# Recognition of an HxlR-Type Protein by a Nanobody

An arginine projects from a β-strand of the target, a bacterial HTH hxlR-type domain-containing protein, and meets aspartates from both CDR1 and CDR3 of the starting nanobody. Beside it lies a largely nonpolar patch formed by a tyrosine, a valine and a loop with adjacent prolines.

Target sequence: MARTAAVTECPMDWVLRILMGPWTTYILWVLLRSGPSRFGEIKRQVPGISAKVLTERLRMLESTGIVDRRYEATIPPRVTYSLTRRGEELRLVLNQLNELARQWRAADGKAVPAKEDEVRIAPPPAGGSAPAPMHAAEPAE

Starting binder sequence: QVQLQESGGGLVQPGGSLRLSCAASGTDISDDVLGWYRQAPGKERELVASIFGSGKTRYAESVEGRFTISRDNVKNTLYLQMNSLKPEDTAMYYCRDYDTESWGQGTQVTVSS

Structure prediction before any mutation:
Amino acid sequence: MARTAAVTECPMDWVLRILMGPWTTYILWVLLRSGPSRFGEIKRQVPGISAKVLTERLRMLESTGIVDRRYEATIPPRVTYSLTRRGEELRLVLNQLNELARQWRAADGKAVPAKEDEVRIAPPPAGGSAPAPMHAAEPAE
Amino acid sequence: QVQLQESGGGLVQPGGSLRLSCAASGTDISDDVLGWYRQAPGKERELVASIFGSGKTRYAESVEGRFTISRDNVKNTLYLQMNSLKPEDTAMYYCRDYDTESWGQGTQVTVSS
Repeated sequence: MARTAAVTECPMDWVLRILMGPWTTYILWVLLRSGPSRFGEIKRQVPGISAKVLTERLRMLESTGIVDRRYEATIPPRVTYSLTRRGEELRLVLNQLNELARQWRAADGKAVPAKEDEVRIAPPPAGGSAPAPMHAAEPAE
Repeated sequence: QVQLQESGGGLVQPGGSLRLSCAASGTDISDDVLGWYRQAPGKERELVASIFGSGKTRYAESVEGRFTISRDNVKNTLYLQMNSLKPEDTAMYYCRDYDTESWGQGTQVTVSS
């Protein structure tokens, strides 16, 4: 499809360009559920994503103000990704999407295992965050 | 794919200098938290130096004043300038990108008299 600058003025189009693809939405869902997370923690929760794609998505989400990248000058250094205030505003949208996905799986009847759900949403960031953990060993690989 | 590739290692006499390079591909490292580690035979891998997105640097006590970590954002490359090398600096040197949790393959530095 050929496109011009005038075609992209709809706000919905802008938001969809950020959110298109299951990887981006999955990444956001993981951050909503788990709270601040390291790269490897996110990658393990998004099956099939490559490191390259995860990096690209996180950089894009950072550049659009949805994800924050924060580092701690501990020894060794630690880098975590979390949702910004703007990113947290997606909670209602993604929760509704999850509810719809559960409805569709239930309506399919034969293959839907989940009947009861305890929605475990990562707690919102608290004002009194815990100190850094005591484990200093990096993974060997 | 995110890849880090070290180079610049080799054999050098005590008191000599080497500059290690870590070229990154598949990611832009200009704002990443990066580091150099080393592992001598029979020893644990140890953090040698770190550089943060702000440009702030930190060094292990054993190398402070002799080693300098730096980054060239145009070349997407991390450096370790190693001066006044000692036999105890002999090790395999690895670069680390903390933002992507990536490691390089390592480059050998050997300091022998």

Every structure and effect described here is computed from a prediction of the interface, and none is measured. Residues are numbered sequentially along each chain, not by an antibody scheme. Each mutant is compared with the baseline, the best design up to that point.

## 1. Asp99 to Asn

The binder's Asp99, in CDR3, forms a salt bridge with target Arg69, rests against that residue and Val79, and makes a backbone hydrogen bond to Tyr81. Where it becomes Asn, predicted affinity slips, and the starting design remains the baseline.

The mutant cannot be placed reliably on the target. Asparagine keeps roughly the shape of aspartate but lacks its charge, which suggests that the ionic pairing matters.

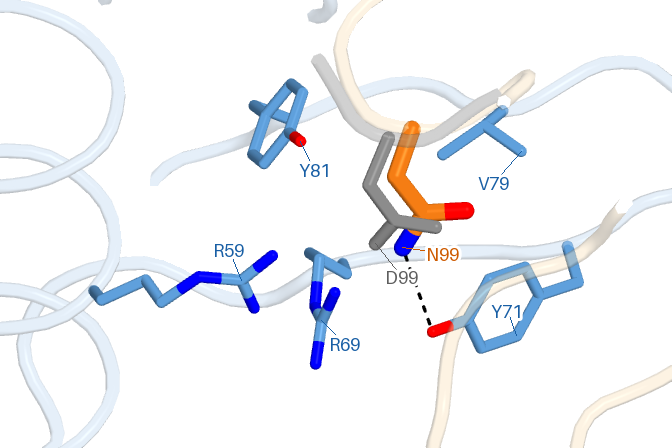
Binder Asp99 (gray) to Asn (orange), with target residues including Arg69, Val79 and Tyr81 in blue. In every panel, a dashed line is a polar contact in that particular model; a bond that most other predictions lack is treated as absent in the text.

## 2. Asp32 to Arg and Tyr98 to Phe

In the binder, Asp32 of CDR1 forms salt bridges with target Arg59 and Arg69, while Tyr98 of CDR3 lies against target Pro76 and Pro77. If the binder is given both mutations, it is expected to bind far worse, and the pair is discarded.

No dependable binding geometry emerges. An arginine facing the target's arginines would plausibly be repelled, although this mutant alone cannot apportion the blame.

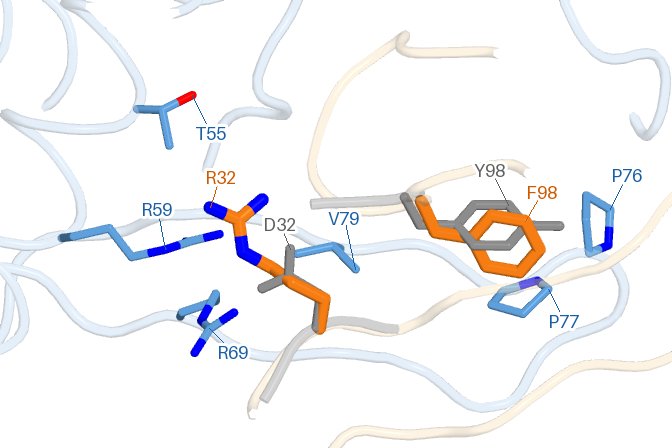
Asp32 to Arg and Tyr98 to Phe, laid onto the earlier pose near target Arg59, Arg69, Pro76 and Pro77.

## 3. Tyr98 to Phe

The binder's Tyr98, on target Pro76 and Pro77, now changes alone. Adding this mutation should make binding tighter, and Phe98 enters the baseline.

The ring still touches both prolines, although binder Thr100 loses contact with target Thr55. Proline rings are good partners for aromatic faces, and the tyrosine hydroxyl may be a burden in this nonpolar setting. The result also points to Asp32 to Arg as the cause of the previous loss.

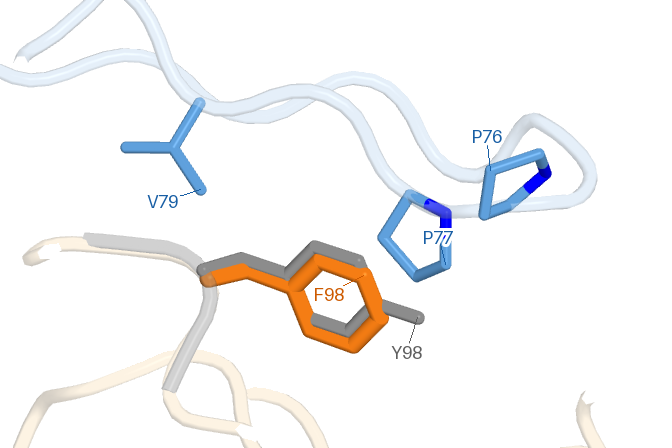
Tyr98 to Phe beside target Pro76, Pro77 and Val79.

## 4. Asp32 to Arg and Asp99 to Glu

Both binder aspartates pair with target Arg69, and Asp32 also pairs with target Arg59. Where these mutations are made together, computed affinity falls steeply, so neither is kept.

The position of the binder becomes uncertain. Charge reversal at position 32 is again a likely cause, leaving the effect of the longer acid at position 99 unresolved.

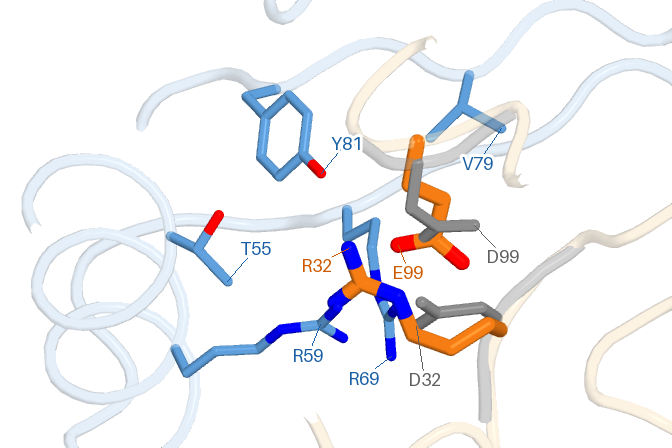
Asp32 to Arg and Asp99 to Glu, superimposed on the earlier pose with target Arg59, Arg69, Val79 and Tyr81.

## 5. Val33 to Phe

The binder's Val33, in CDR1, nestles against target Tyr71, Pro77 and Val79. Given Phe here, the binder is predicted to bind much worse, and valine stays.

The mutant has no convincing placement. Both side chains are hydrophobic, so the probable difficulty is size: a phenyl ring may not fit the space that valine occupies.

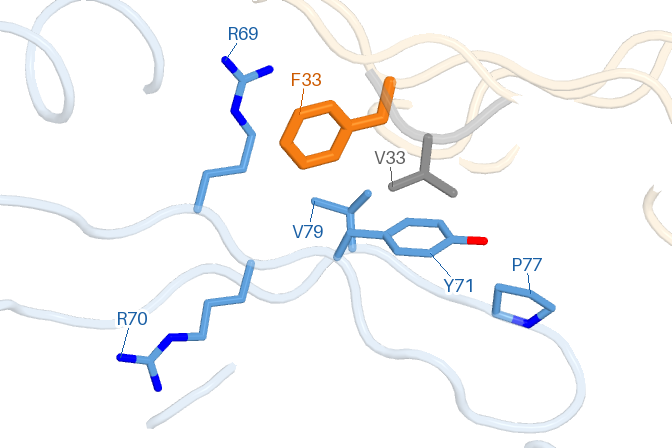
Val33 to Phe among target Tyr71, Pro77 and Val79.

## 6. Ser54 to Asp

The binder's Ser54, in CDR2, only grazes target Tyr71. Introducing Asp is expected to tighten binding, and the mutation is carried forward.

Asp54 has no consistent partner on the target, but the binder shifts and its framework Arg45 comes against target His135. Extra negative charge might suit an arginine-rich site, though no direct contact explains the gain.

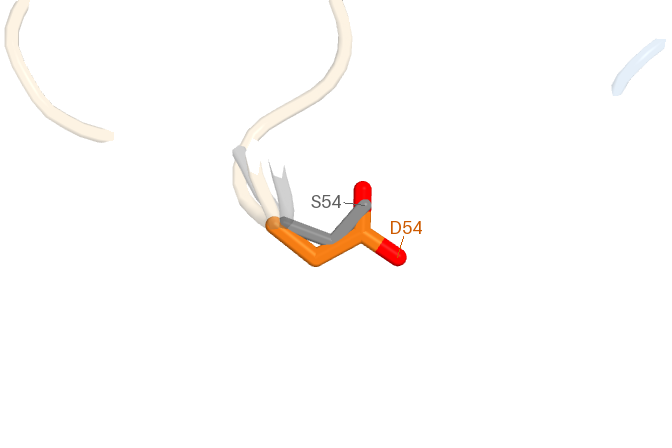
Ser54 to Asp, with the old binder laid onto the new pose and no target residue near enough to draw.

## 7. Phe98 to Arg

The binder's Phe98 covers target Pro76 and Pro77. Where Arg replaces it, modelled affinity drops sharply, and the baseline keeps Phe.

No reliable arrangement of the complex is found. A flexible, charged chain is presumably a poor substitute for a flat ring against the prolines.

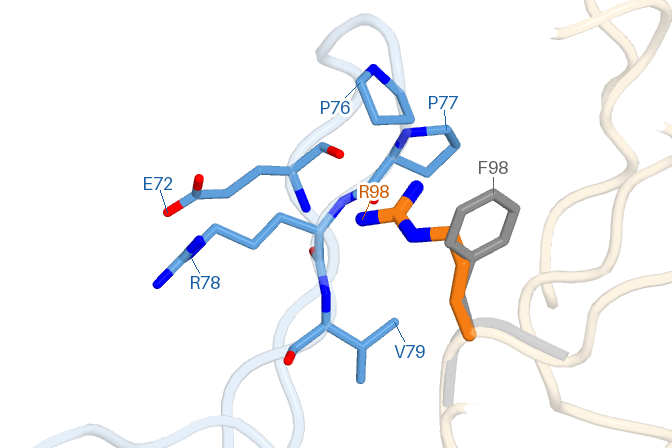
Phe98 to Arg, laid onto the earlier pose near target Pro76, Pro77 and Arg78.

## 8. Val33 to Phe, with Asp54 present

The binder's Val33, the neighbor of target Tyr71, Pro77 and Val79, becomes Phe in a baseline that now includes Asp54. If given this mutation, the binder is again expected to bind far worse, and Val33 is retained.

Its placement is once more uncertain. The shift that accompanies Asp54 apparently opens no room for the ring.

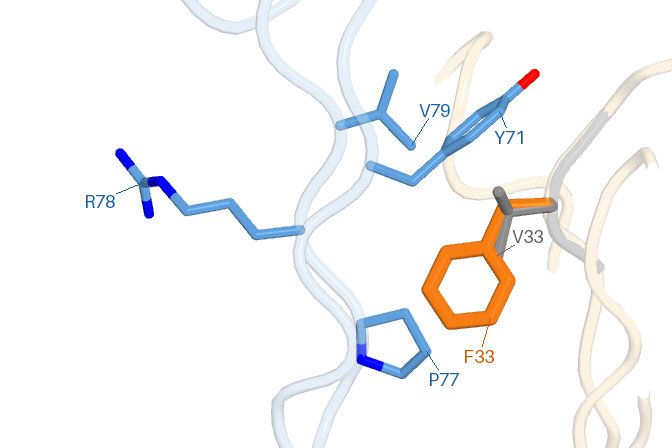
Val33 to Phe, superimposed on the earlier pose with target Tyr71, Pro77, Arg78 and Val79.

## 9. Asp99 to Tyr

The binder's Asp99 still pairs with target Arg69, touches Val79 and makes its backbone hydrogen bond to Tyr81. Putting Tyr here is predicted to make binding much weaker, and the baseline stands.

The new contacts cannot be assigned with confidence. Like asparagine, tyrosine removes the charge, and its added bulk may account for the heavier penalty.

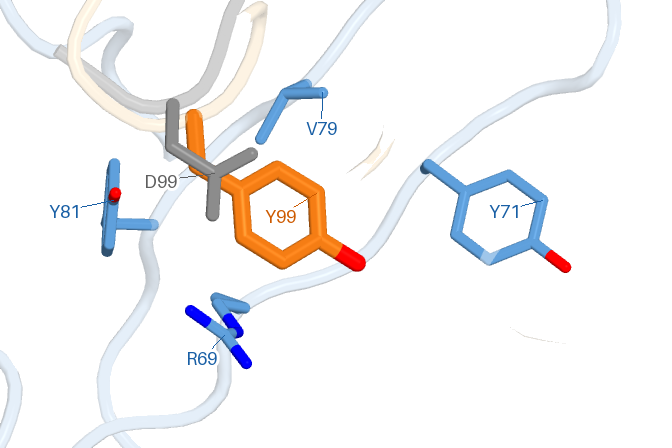
Asp99 to Tyr beside target Arg69, Tyr71, Val79 and Tyr81.

## 10. Asp31 to Tyr

The binder's Asp31, in CDR1, makes only glancing contact with target Arg69. Where it becomes Tyr, predicted affinity declines, and the mutation is dropped.

Tyr31 makes a backbone hydrogen bond to that arginine, while binder Arg45 parts from target His135. The large ring finds no steady packing partner, so it may offer too little to offset the lost charge or contact.

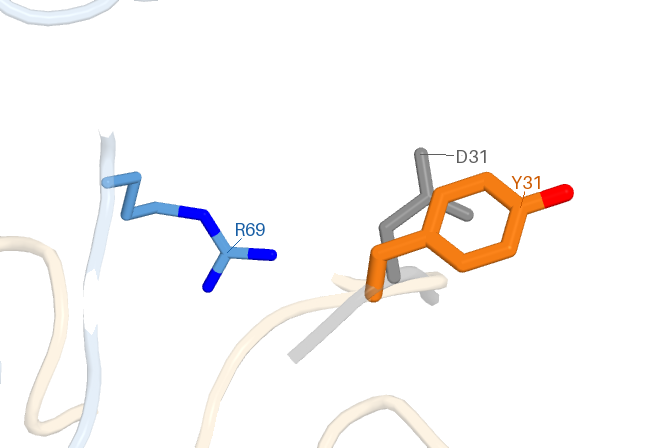
Asp31 to Tyr next to target Arg69.

## 11. Asp31 to Thr and Gly53 to Pro

The binder's Asp31 brushes target Arg69, and its Gly53, in CDR2, has no persistent target contact. If the binder receives both mutations, it is predicted to bind far better. Both join the baseline.

Thr31 hydrogen-bonds to target Arg69, and Pro53 settles against target Tyr71. The binder shifts, and its Arg45 leaves target His135. Threonine offers a compact polar group, while proline adds nonpolar surface and may stiffen CDR2. Either or both could supply the gain.

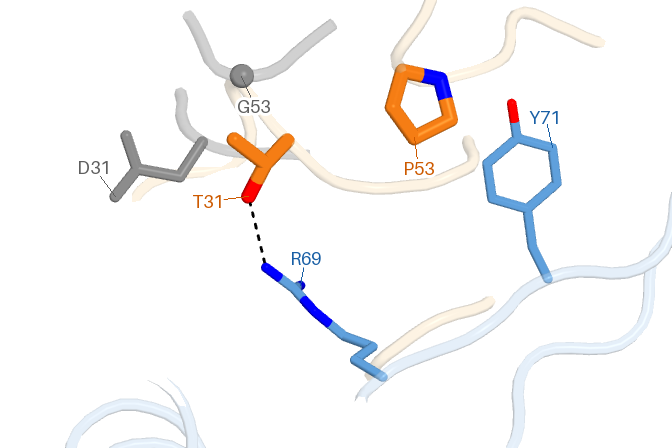
Asp31 to Thr and Gly53 to Pro with target Arg69 and Tyr71.

## 12. Tyr59 to Ser

The binder's Tyr59, in CDR2, shares a backbone-to-backbone hydrogen bond with target His135. Substituting Ser should leave predicted binding about the same, and the baseline is unchanged.

Ser59 holds no steady contact, while binder Arg58 gains packing against target Ala73. The lost bond may be worth little, or the new contact may compensate.

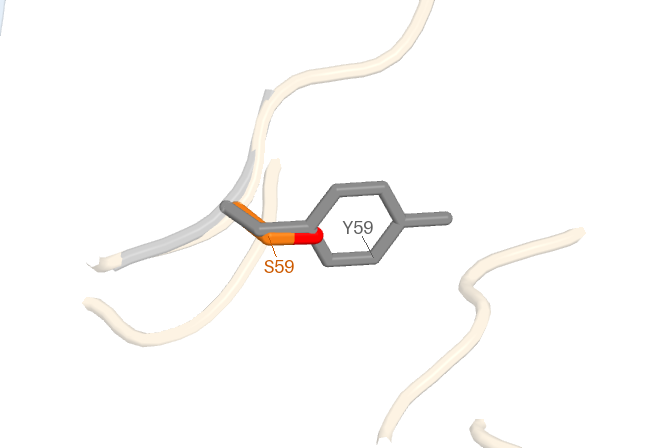
Tyr59 to Ser, with the old binder laid onto the new pose and no target residue within drawing range.

## 13. Phe98 to Leu

The binder's Phe98 presents its ring to target Pro76 and Pro77. Where Leu takes its place, computed affinity falls a long way, so Phe remains.

The binder moves, and Leu98 reaches only Pro77. Hydrophobicity alone seems insufficient, probably because a branched side chain cannot span the prolines as a ring does.

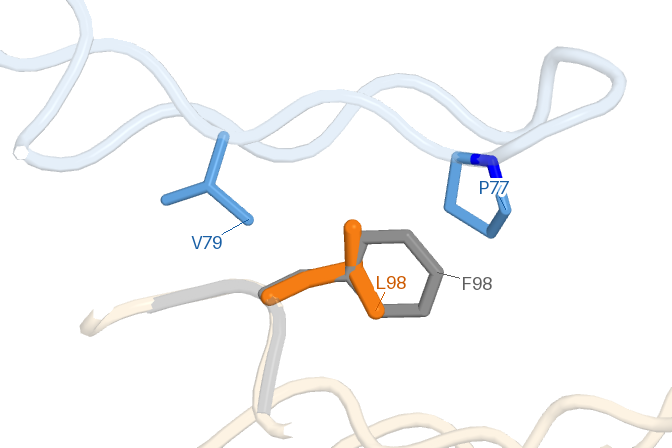
Phe98 to Leu near target Pro77 and Val79, with the old binder laid onto the new pose.

## 14. Val33 to Pro

The binder's Val33 sits among target Tyr71, Pro77 and Val79. Given Pro instead, the binder is expected to bind worse, and the mutation is set aside.

Pro33 keeps the same partners, but the binder repositions. Its Val2 and Arg58 gain packing against target Ala51 and Ala73, respectively, and its Thr31 gains a backbone hydrogen bond to target Arg69. Meanwhile, binder Asp99 loses its bond to target Tyr81, and binder Glu101 comes off target Phe39. Proline's constrained backbone may reseat CDR1 at the expense of CDR3.

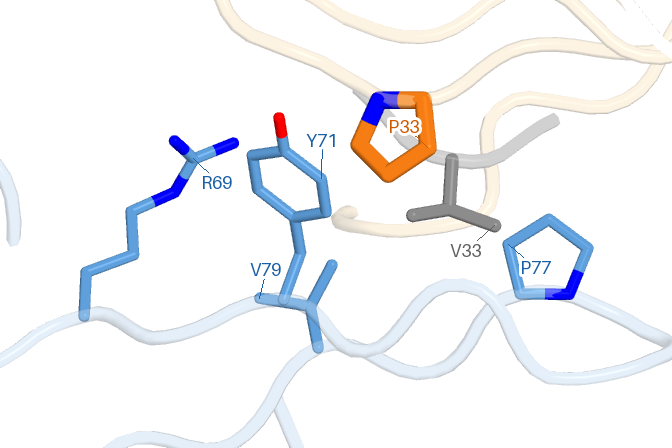
Val33 to Pro with target Arg69, Tyr71, Pro77 and Val79.

## 15. Phe98 to Trp

The binder's Phe98, against target Pro76 and Pro77, is exchanged for a larger aromatic residue. Adding Trp is predicted to weaken binding greatly, and it is not adopted.

No trustworthy pose results. The indole is probably too large for a space that suits a plain phenyl ring.

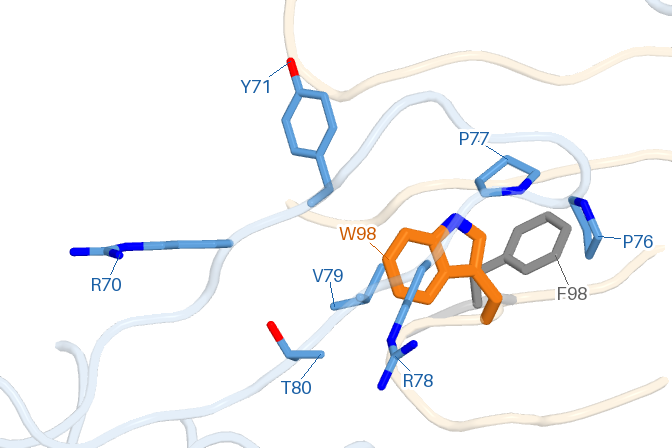
Phe98 to Trp, laid onto the earlier pose among target residues including Pro76, Pro77 and Val79.

## 16. Thr57 to Ala

The main chain of binder Thr57, in CDR2, hydrogen-bonds to that of target Ala137. Where Thr57 becomes Ala, modelled affinity is essentially preserved, and the baseline keeps Thr.

The binder shifts, and Ala57 has no lasting target contact. As at binder position 59, pairing with the target's C-terminal segment appears to tolerate a local loss.

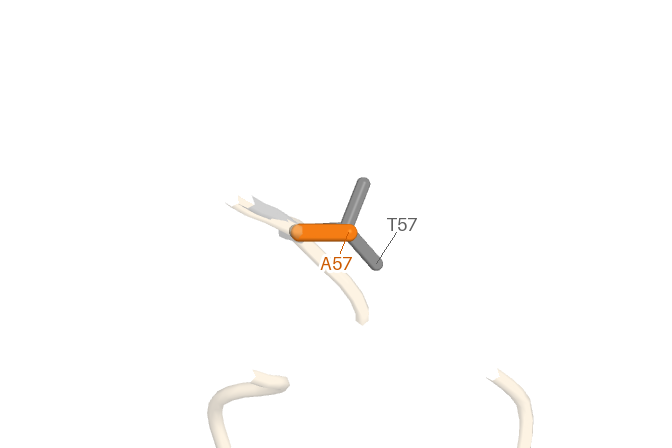
Thr57 to Ala, with the old binder laid onto the new pose and no target residue close enough to show.

## The resulting design

The best design overall is mutant 11, which carries Asp31 to Thr, Gly53 to Pro, Ser54 to Asp and Tyr98 to Phe. Its interface is modelled with confidence, and it is predicted to bind far better than the starting nanobody.

Final binder sequence: QVQLQESGGGLVQPGGSLRLSCAASGTDISTDVLGWYRQAPGKERELVASIFPDGKTRYAESVEGRFTISRDNVKNTLYLQMNSLKPEDTAMYYCRDFDTESWGQGTQVTVSS

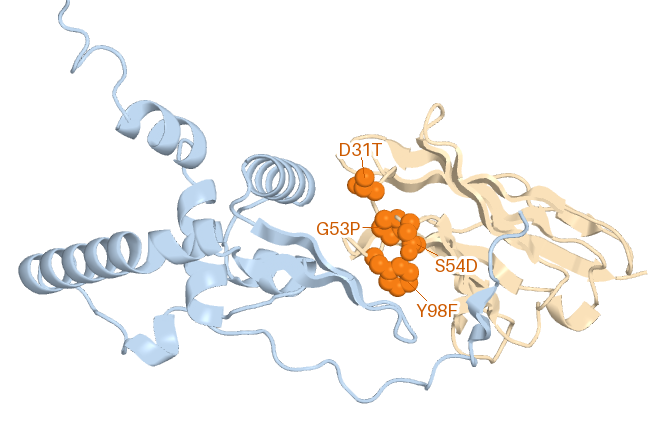
The final complex, with the target pale blue, the binder pale orange and the mutated side chains as orange spheres.

## What this target wants from a binder

The predictions favor aspartate at binder positions 32 and 99, the first facing target Arg59 and both facing Arg69. On the nonpolar patch they favor a close fit: valine at position 33 against target Tyr71, Pro77 and Val79, and phenylalanine at 98 across target Pro76 and Pro77. Binder Phe52 shares this patch and Glu101 pairs with target Arg38, but neither is tested by mutation.

Around this core, the predictions favor the binder's Thr31 and Pro53 as a pair, along with Asp54, whose benefit is unexplained. Positions 57 and 59 each tolerate a smaller residue. The changes predicted to be worth avoiding are a positive charge at 32, loss of the charge at 99, a bulky ring or proline at 33, and a charged, aliphatic or oversized side chain at 98.